# Designing a minibinder for a bacterial C_GCAxxG_C_C family protein

The site on this bacterial C_GCAxxG_C_C family protein poses an awkward chemical problem. It is built largely from a loop and the start of a helix, and it is rich in glycine, so much of what a binder meets is bare backbone. Around that backbone lie nonpolar side chains and a few positive charges, and a helical minibinder of 85 residues has to accommodate them all within a small area.

Target sequence: MGKADSAVSLFKKGLNCAQSLLLVYGTELGMDNETALRIATAFGSGMGKMGETCGAVTGAFMIIGLRHGTAHSKDRRSKSRTYELVERFVEKFKARNNTIVCRELVGADMGTPGVGRIIMQKCPKYVHDSAELIEEILEIQAGETVSGQEQLHVPVKGHK

Starting binder sequence: SQADILVYSAEWGYWHLERALRKGVQPEVIRRAMRAIRRFLAGESVETARQAVETLEGLLQTEGLAPYLRAVLENLVETLQEFAA

This is the structural model for those sequences.
Amino acid sequence: MGKADSAVSLFKKGLNCAQSLLLVYGTELGMDNETALRIATAFGSGMGKMGETCGAVTGAFMIIGLRHGTAHSKDRRSKSRTYELVERFVEKFKARNNTIVCRELVGADMGTPGVGRIIMQKCPKYVHDSAELIEEILEIQAGETVSGQEQLHVPVKGHK
Amino acid sequence: SQADILVYSAEWGYWHLERALRKGVQPEVIRRAMRAIRRFLAGESVETARQAVETLEGLLQTEGLAPYLRAVLENLVETLQEFAA
Repeated sequence: MGKADSAVSLFKKGLNCAQSLLLVYGTELGMDNETALRIATAFGSGMGKMGETCGAVTGAFMIIGLRHGTAHSKDRRSKSRTYELVERFVEKFKARNNTIVCRELVGADMGTPGVGRIIMQKCPKYVHDSAELIEEILEIQAGETVSGQEQLHVPVKGHK
Repeated sequence: SQADILVYSAEWGYWHLERALRKGVQPEVIRRAMRAIRRFLAGESVETARQAVETLEGLLQTEGLAPYLRAVLENLVETLQEFAA
């Protein structure tokens, strides 16, 4: 069973979209299980059930930050790269799903009686889509030397 | 599972009740409904679902019940009846 299917399974067992993704992908990047679950709690159902940005999207932002972010306030290169990856993720997520807003993805306001059933019918797809995009980003961006720029004056040396 | 979906739906109904309570909407009705749903969520059993349905159906007879609260209670009854079916 792939990691994307594992994230969907966790969602169906009661974790929110962000928790499901962070538990599967964030823990592989060094986040402990309890921290992943506690931090991601706030992002359920469009951030605290407000129906704003989807937890599958904010979960991905946190994972991108774990991989590419920086703890150094003056590391402008890492900040810029992280923002670029966030933009790329959003672009691809919107290409599949038209929006990143929970209430729009679900088609109902979070205050609508019966919305929980709609969420369970629709949101497994959004968790799976986000997981696939996360895997794409982690594969491409994980520790790679910036091709071409670092080798402008040097042939392909040290390349496998 | 179908049962997990119905429990999830009941948790949403509970949250809707909490929000209505904070806004001061008919607090005695809401507190009784919340108590019944808490018992169901703790037990997740046909017995507690049926007990909750009985309580909620009684509350639906309240004169002057707020329209939003009626909709929340009706959805919970439907959900819990399905769980107990």

All structures here are generated by a model, and every effect on binding is predicted from those structures rather than measured.

In the starting complex, helix 1 of the binder lays Ile5, Tyr8, Trp12 and Trp15 against the target, while its His16 hydrogen-bonds to the backbone of target Met110. From helix 4, Tyr68 and Asn75 bond to the backbone of target Gly111 and Gly114, respectively, and Glu82 forms a salt bridge with target Arg117. Each variant makes one substitution in the template, meaning the best design so far, and is compared with it.

## Arg38Glu

Engineered into the starting design, the Arg38Glu substitution tightens predicted binding to the target. Position 38 lies on binder helix 2, and neither arginine nor glutamate makes a lasting contact with the target, so the contacts do not explain the gain. Reversing the charge might suit a site that carries lysine and arginine, or might ease repulsion among the arginines of helix 2. This variant becomes the template.

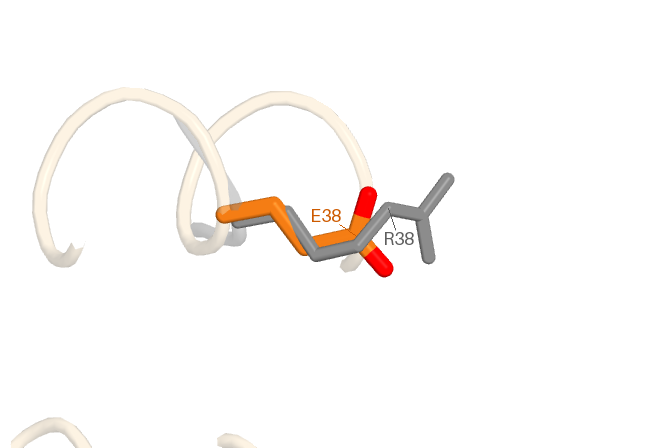
Arg38Glu, with the old side chain in gray and the new one in orange; target residues, blue in these close-ups, are too distant to appear here. These views use one predicted model apiece and draw its polar contacts as dashes; a bond that most other predictions lack is treated as absent in the text.

## Leu6Glu

Leu6Glu leaves predicted binding essentially unchanged. On helix 1, leucine only grazes target Arg117, and glutamate does the same. An acid near an arginine could form a salt bridge, but none appears, which suggests that this position is too peripheral for its chemistry to matter much. The template keeps Leu6.

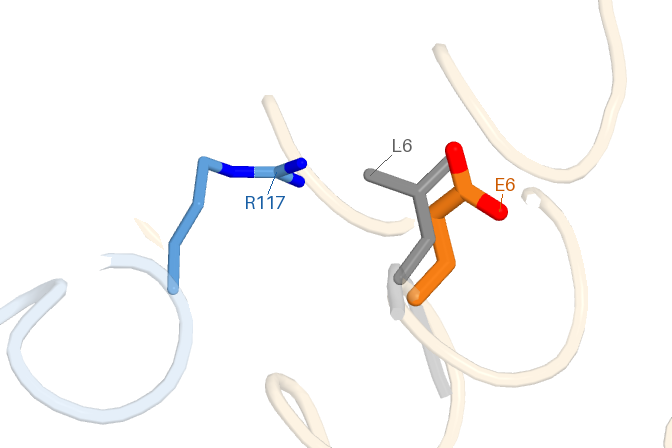
Leu6Glu beside target Arg117.

## Glu82Asp

The Glu82Asp variant is predicted to bind about as tightly as the template. Aspartate is one methylene group shorter than glutamate, yet it still forms the salt bridge from helix 4 to target Arg117. The long, flexible arginine can presumably take up the difference in reach. With nothing gained, Glu82 stays.

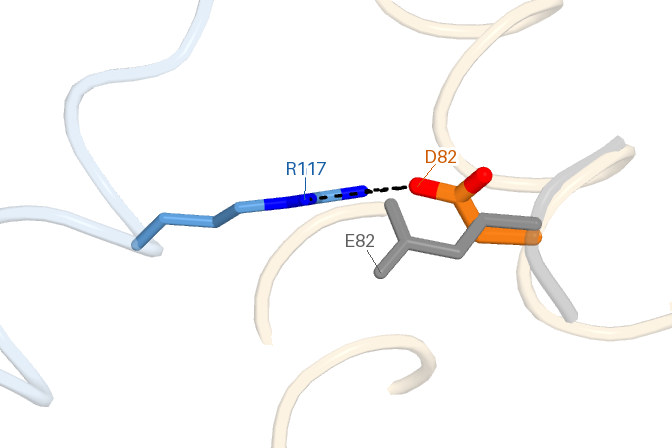
Glu82Asp with target Arg117.

## Glu82Leu

If we introduce Glu82Leu, the model gives much looser binding. Leucine has comparable bulk but no charge, and the salt bridge dwindles to a glancing contact with target Arg117. Elsewhere, binder His16 loses its hydrogen bond to the backbone of target Met110, while binder Ala71 comes to rest against target Pro113. Since aspartate is tolerated, the missing negative charge is the likeliest cause of the loss. The substitution is dropped.

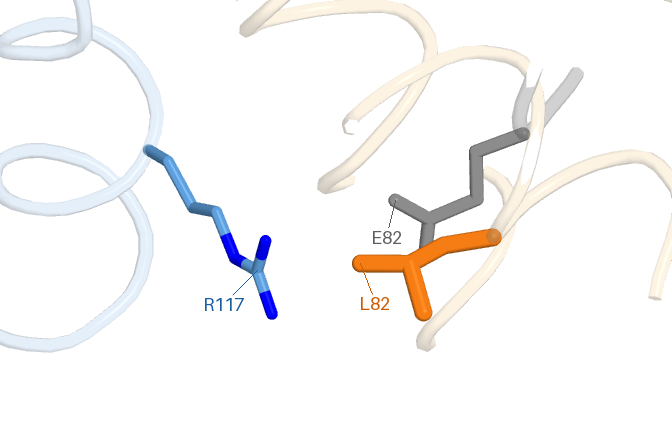
Glu82Leu with target Arg117.

## Tyr68Trp

The binder bearing Tyr68Trp is expected to stick to the target less well than the template. Like tyrosine, tryptophan at this helix 4 position hydrogen-bonds to the backbone of target Gly111 and lies against Pro113. Binder Ala71 and Val72 even gain contact with that proline, so no lost contact accounts for the result. The larger indole may meet the loop with less favorable geometry than the phenol does. Tyr68 is retained.

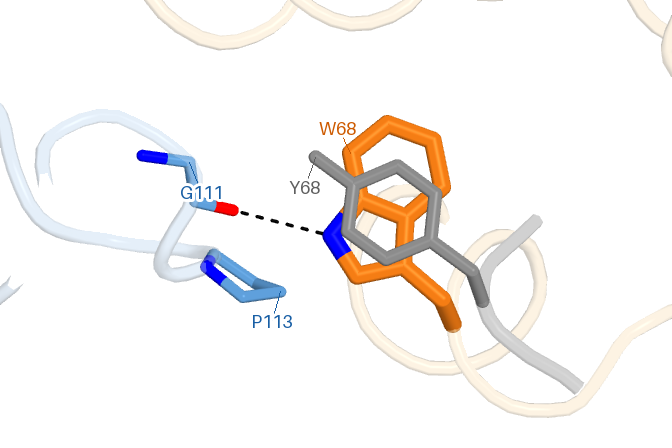
Tyr68Trp next to target Gly111 and Pro113.

## Tyr8Phe

Predicted affinity for the target falls after Tyr8Phe. The substitution removes only a hydroxyl group, and the ring on helix 1 still covers target Gly116, Ile119 and Met120. The tyrosine has no identified hydrogen bond to the target, so the contacts leave this loss unexplained. One possibility is that a polar tip suits a ring whose edge faces water. The template keeps Tyr8.

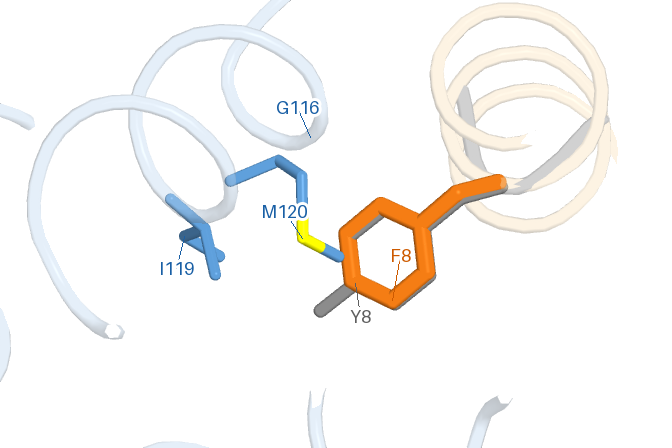
Tyr8Phe against target Gly116, Ile119 and Met120.

## Glu82Ala

Built into the template, Glu82Ala greatly loosens predicted binding. The model no longer places the binder reliably, so no new contacts can be described. Alanine offers neither the charge nor the reach to pair with target Arg117. Both acids work at position 82 and both nonpolar residues fare badly, which points to the salt bridge as an anchor of this interface. Glu82 remains.

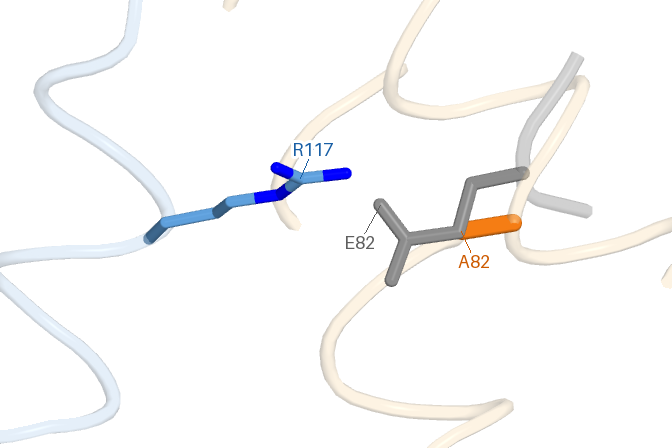
Glu82Ala with target Arg117.

## His16Gln

His16Gln weakens predicted binding. Histidine on helix 1 hydrogen-bonds to the backbone of target Met110 and rests against Gly111. Glutamine keeps the Met110 bond and adds one to the backbone of Thr112, but gives up the packing on Gly111. A flat, compact ring may fit against glycine better than a flexible amide does, and the added hydrogen bond apparently fails to compensate. His16 stays in the template.

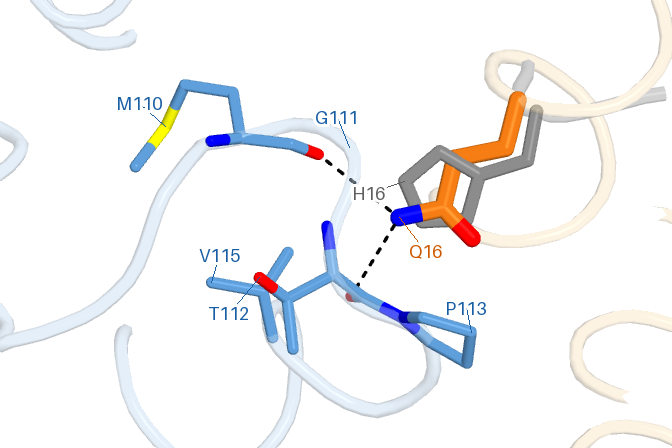
His16Gln alongside target Met110, Gly111, Thr112, Pro113 and Val115.

## His16Arg

The His16Arg variant is predicted to bind far less tightly than the template. No dependable bound arrangement emerges, so the fate of the contacts with target Met110 and Gly111 is unknown. Arginine can donate hydrogen bonds, but it is much longer than histidine and brings a positive charge to an already basic site. Together with the glutamine result, this suggests that the position needs a particular shape as well as a donor. The variant is set aside.

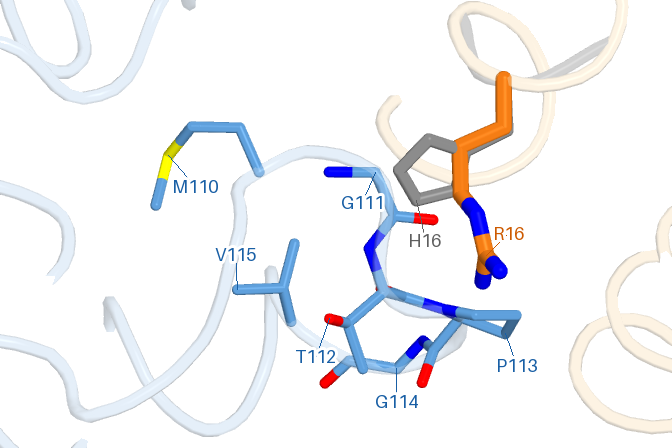
His16Arg, laid onto the template's pose, near target residues Met110 through Val115.

## Trp12Tyr

With Trp12Tyr introduced, the model shows roughly steady binding. Tryptophan on helix 1 spreads across target Ser45, Lys49, Met110, Val115, Gly116 and Ile119. Tyrosine reaches the same residues, now meeting Ser45 through a hydrogen bond, and binder Val72 gains contact with target Pro113. The phenol seems large enough to cover this mostly nonpolar patch, with its hydroxyl perhaps offsetting the smaller ring. As there is no clear gain, Trp12 is kept.

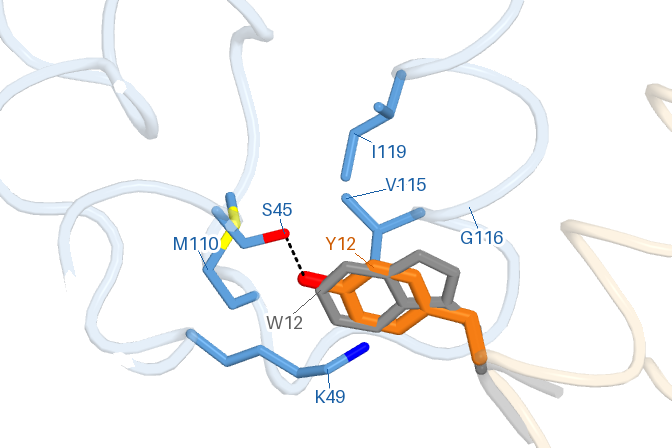
Trp12Tyr among target Ser45, Lys49, Met110, Val115, Gly116 and Ile119.

## Tyr8His

The binder bearing Tyr8His is computed to hold the target more weakly than the template. Histidine still touches target Gly116 and Met120 and adds a hydrogen bond to the Gly116 backbone, but it no longer reaches Ile119. Phenylalanine keeps that reach and also loses ground, so coverage alone cannot be the explanation. Position 8 appears to favor tyrosine's combination of a six-membered ring and a polar tip, and Tyr8 stays.

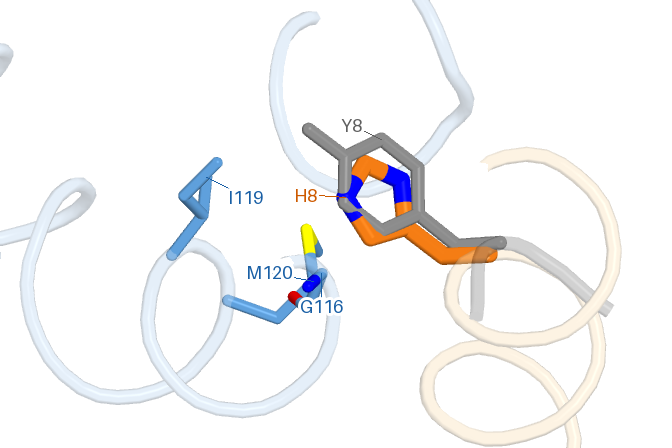
Tyr8His against target Gly116, Ile119 and Met120.

## Trp12His

Predicted affinity drops sharply after Trp12His. The model cannot settle on a trustworthy complex, leaving no contacts to compare. Histidine is smaller and more polar than either tryptophan or tyrosine, and probably cannot cover the patch around target Met110, Val115 and Ile119. Being aromatic is apparently not enough at this central position. The template retains Trp12.

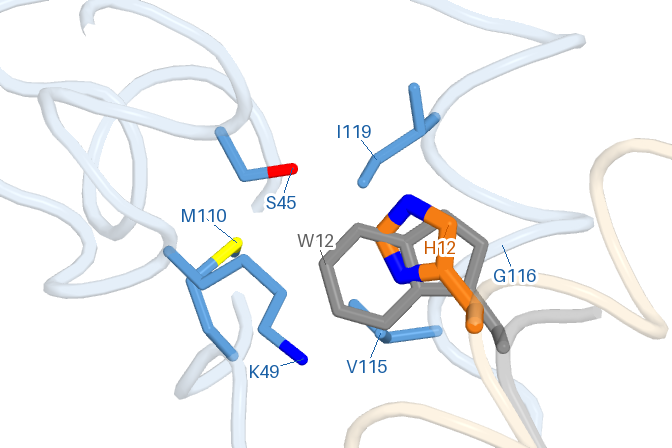
Trp12His with target Ser45, Lys49, Met110, Val115, Gly116 and Ile119.

## Ile5Phe

Engineered into the template, Ile5Phe loosens predicted binding. Isoleucine, near the start of helix 1, leans on target Met120, and phenylalanine extends that contact to Arg117. Binder Trp15 picks up contact with target Met110, and binder Ala71 and Val72 with Pro113, but binder Asn75 loses its hydrogen bond to the backbone of target Gly114. These scattered changes suggest that the bulkier ring shifts how the binder sits, adding contact without improving the fit. Ile5 is kept.

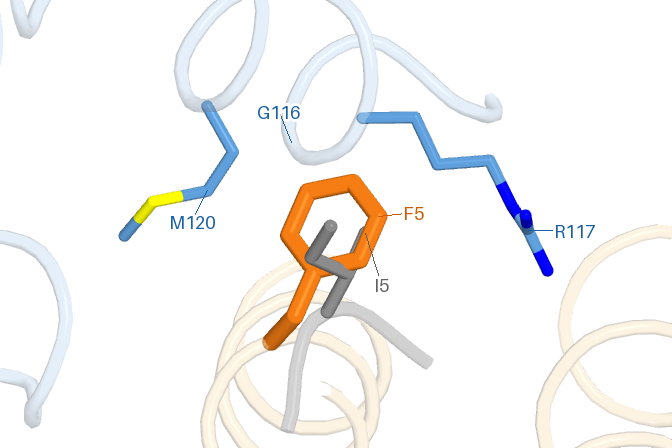
Ile5Phe near target Gly116, Arg117 and Met120.

## Asn75Tyr

Asn75Tyr weakens binding in the model. Asparagine on helix 4 sits against target Pro113 and hydrogen-bonds to the backbone of Gly114, whereas tyrosine merely lies against Gly114. Binder His16 also switches its backbone partner from target Met110 to Thr112. A large ring probably crowds a stretch of loop that a short amide can approach closely. The substitution is not carried forward.

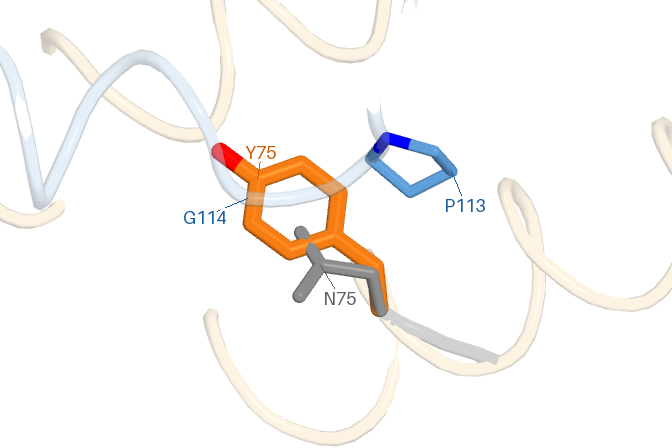
Asn75Tyr beside target Pro113 and Gly114.

## Ile5Tyr

The Ile5Tyr variant is expected to bind less tightly than the template. Tyrosine preserves the packing against target Met120 and adds a hydrogen bond to its backbone, while binder Val72 gains contact with target Pro113. The contacts alone do not account for the loss. Because phenylalanine also fares worse, the simplest inference is that a compact aliphatic side chain suits position 5 better than an aromatic ring. Ile5 remains.

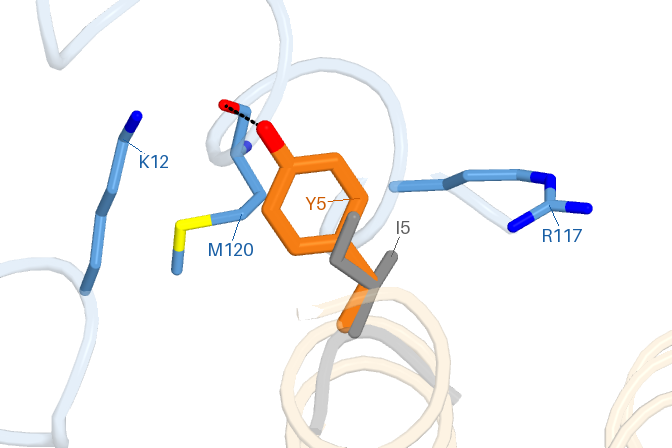
Ile5Tyr with target Lys12, Arg117 and Met120.

## Ser9Glu

If we introduce Ser9Glu, the prediction is much tighter binding. Serine on helix 1 only brushes target Gly116 and Arg117. Glutamate reaches in to hydrogen-bond with the backbone of Gly114, Gly116 and Arg117, and also packs against Gly114 and Arg117. Binder Thr79 gains a hydrogen bond to target Arg117, while binder Asn75 gives up its bond to Gly114.

These target residues lie where the loop turns into a helix. The first turn of a helix exposes backbone NH groups that lack partners within the helix, and it carries a partial positive charge. A carboxylate is well suited to cap such a site, which probably explains the gain. The contrast with Leu6Glu suggests that placement matters more here than simply adding an acid. This variant becomes the template.

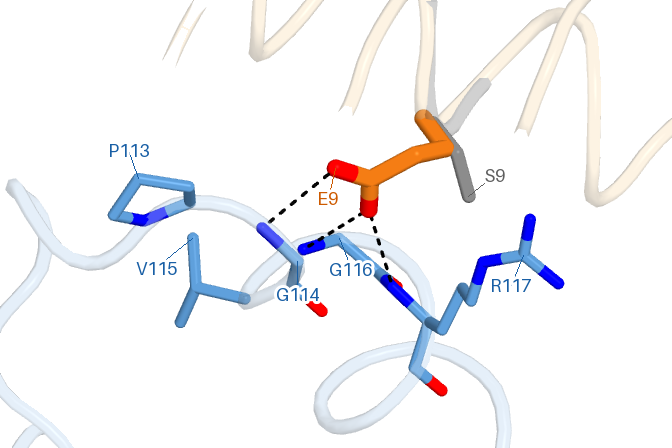
Ser9Glu with target Pro113, Gly114, Val115, Gly116 and Arg117.

## The resulting design

The best design overall carries Arg38Glu and Ser9Glu. It is predicted to bind far more tightly than the starting binder, and its interface is modelled with confidence.

Final binder sequence: SQADILVYEAEWGYWHLERALRKGVQPEVIRRAMRAIERFLAGESVETARQAVETLEGLLQTEGLAPYLRAVLENLVETLQEFAA

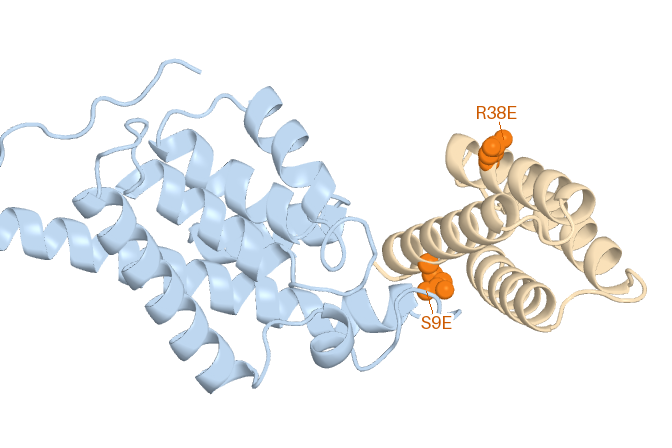
The whole final complex, with the target in pale blue, the binder in pale orange and the side chains that differ from the start as orange spheres.

## What this target wants from a binder

The predictions favor an acid in each of two distinct roles. Glutamate at binder position 9 meets the exposed backbone of target Gly114, Gly116 and Arg117, while glutamate or aspartate at position 82 pairs with the Arg117 side chain. Glutamate is also preferred to arginine at position 38, although it lies outside the interface.

The packing is carried mainly by binder helix 1, where the predictions favor tryptophan or tyrosine at position 12, tyrosine at 8 and isoleucine at 5. Along the target loop from Met110 to Gly114, they favor keeping binder His16, Tyr68 and Asn75.

They argue most strongly against a nonpolar residue at binder position 82, histidine at 12 and arginine at 16, and also against larger aromatic side chains at 5, 68 and 75. An extra hydrogen bond is no guarantee of better predicted binding, since several variants gain one and still fare worse. The computed preference is for polar groups that meet the target's backbone while the surrounding packing stays intact.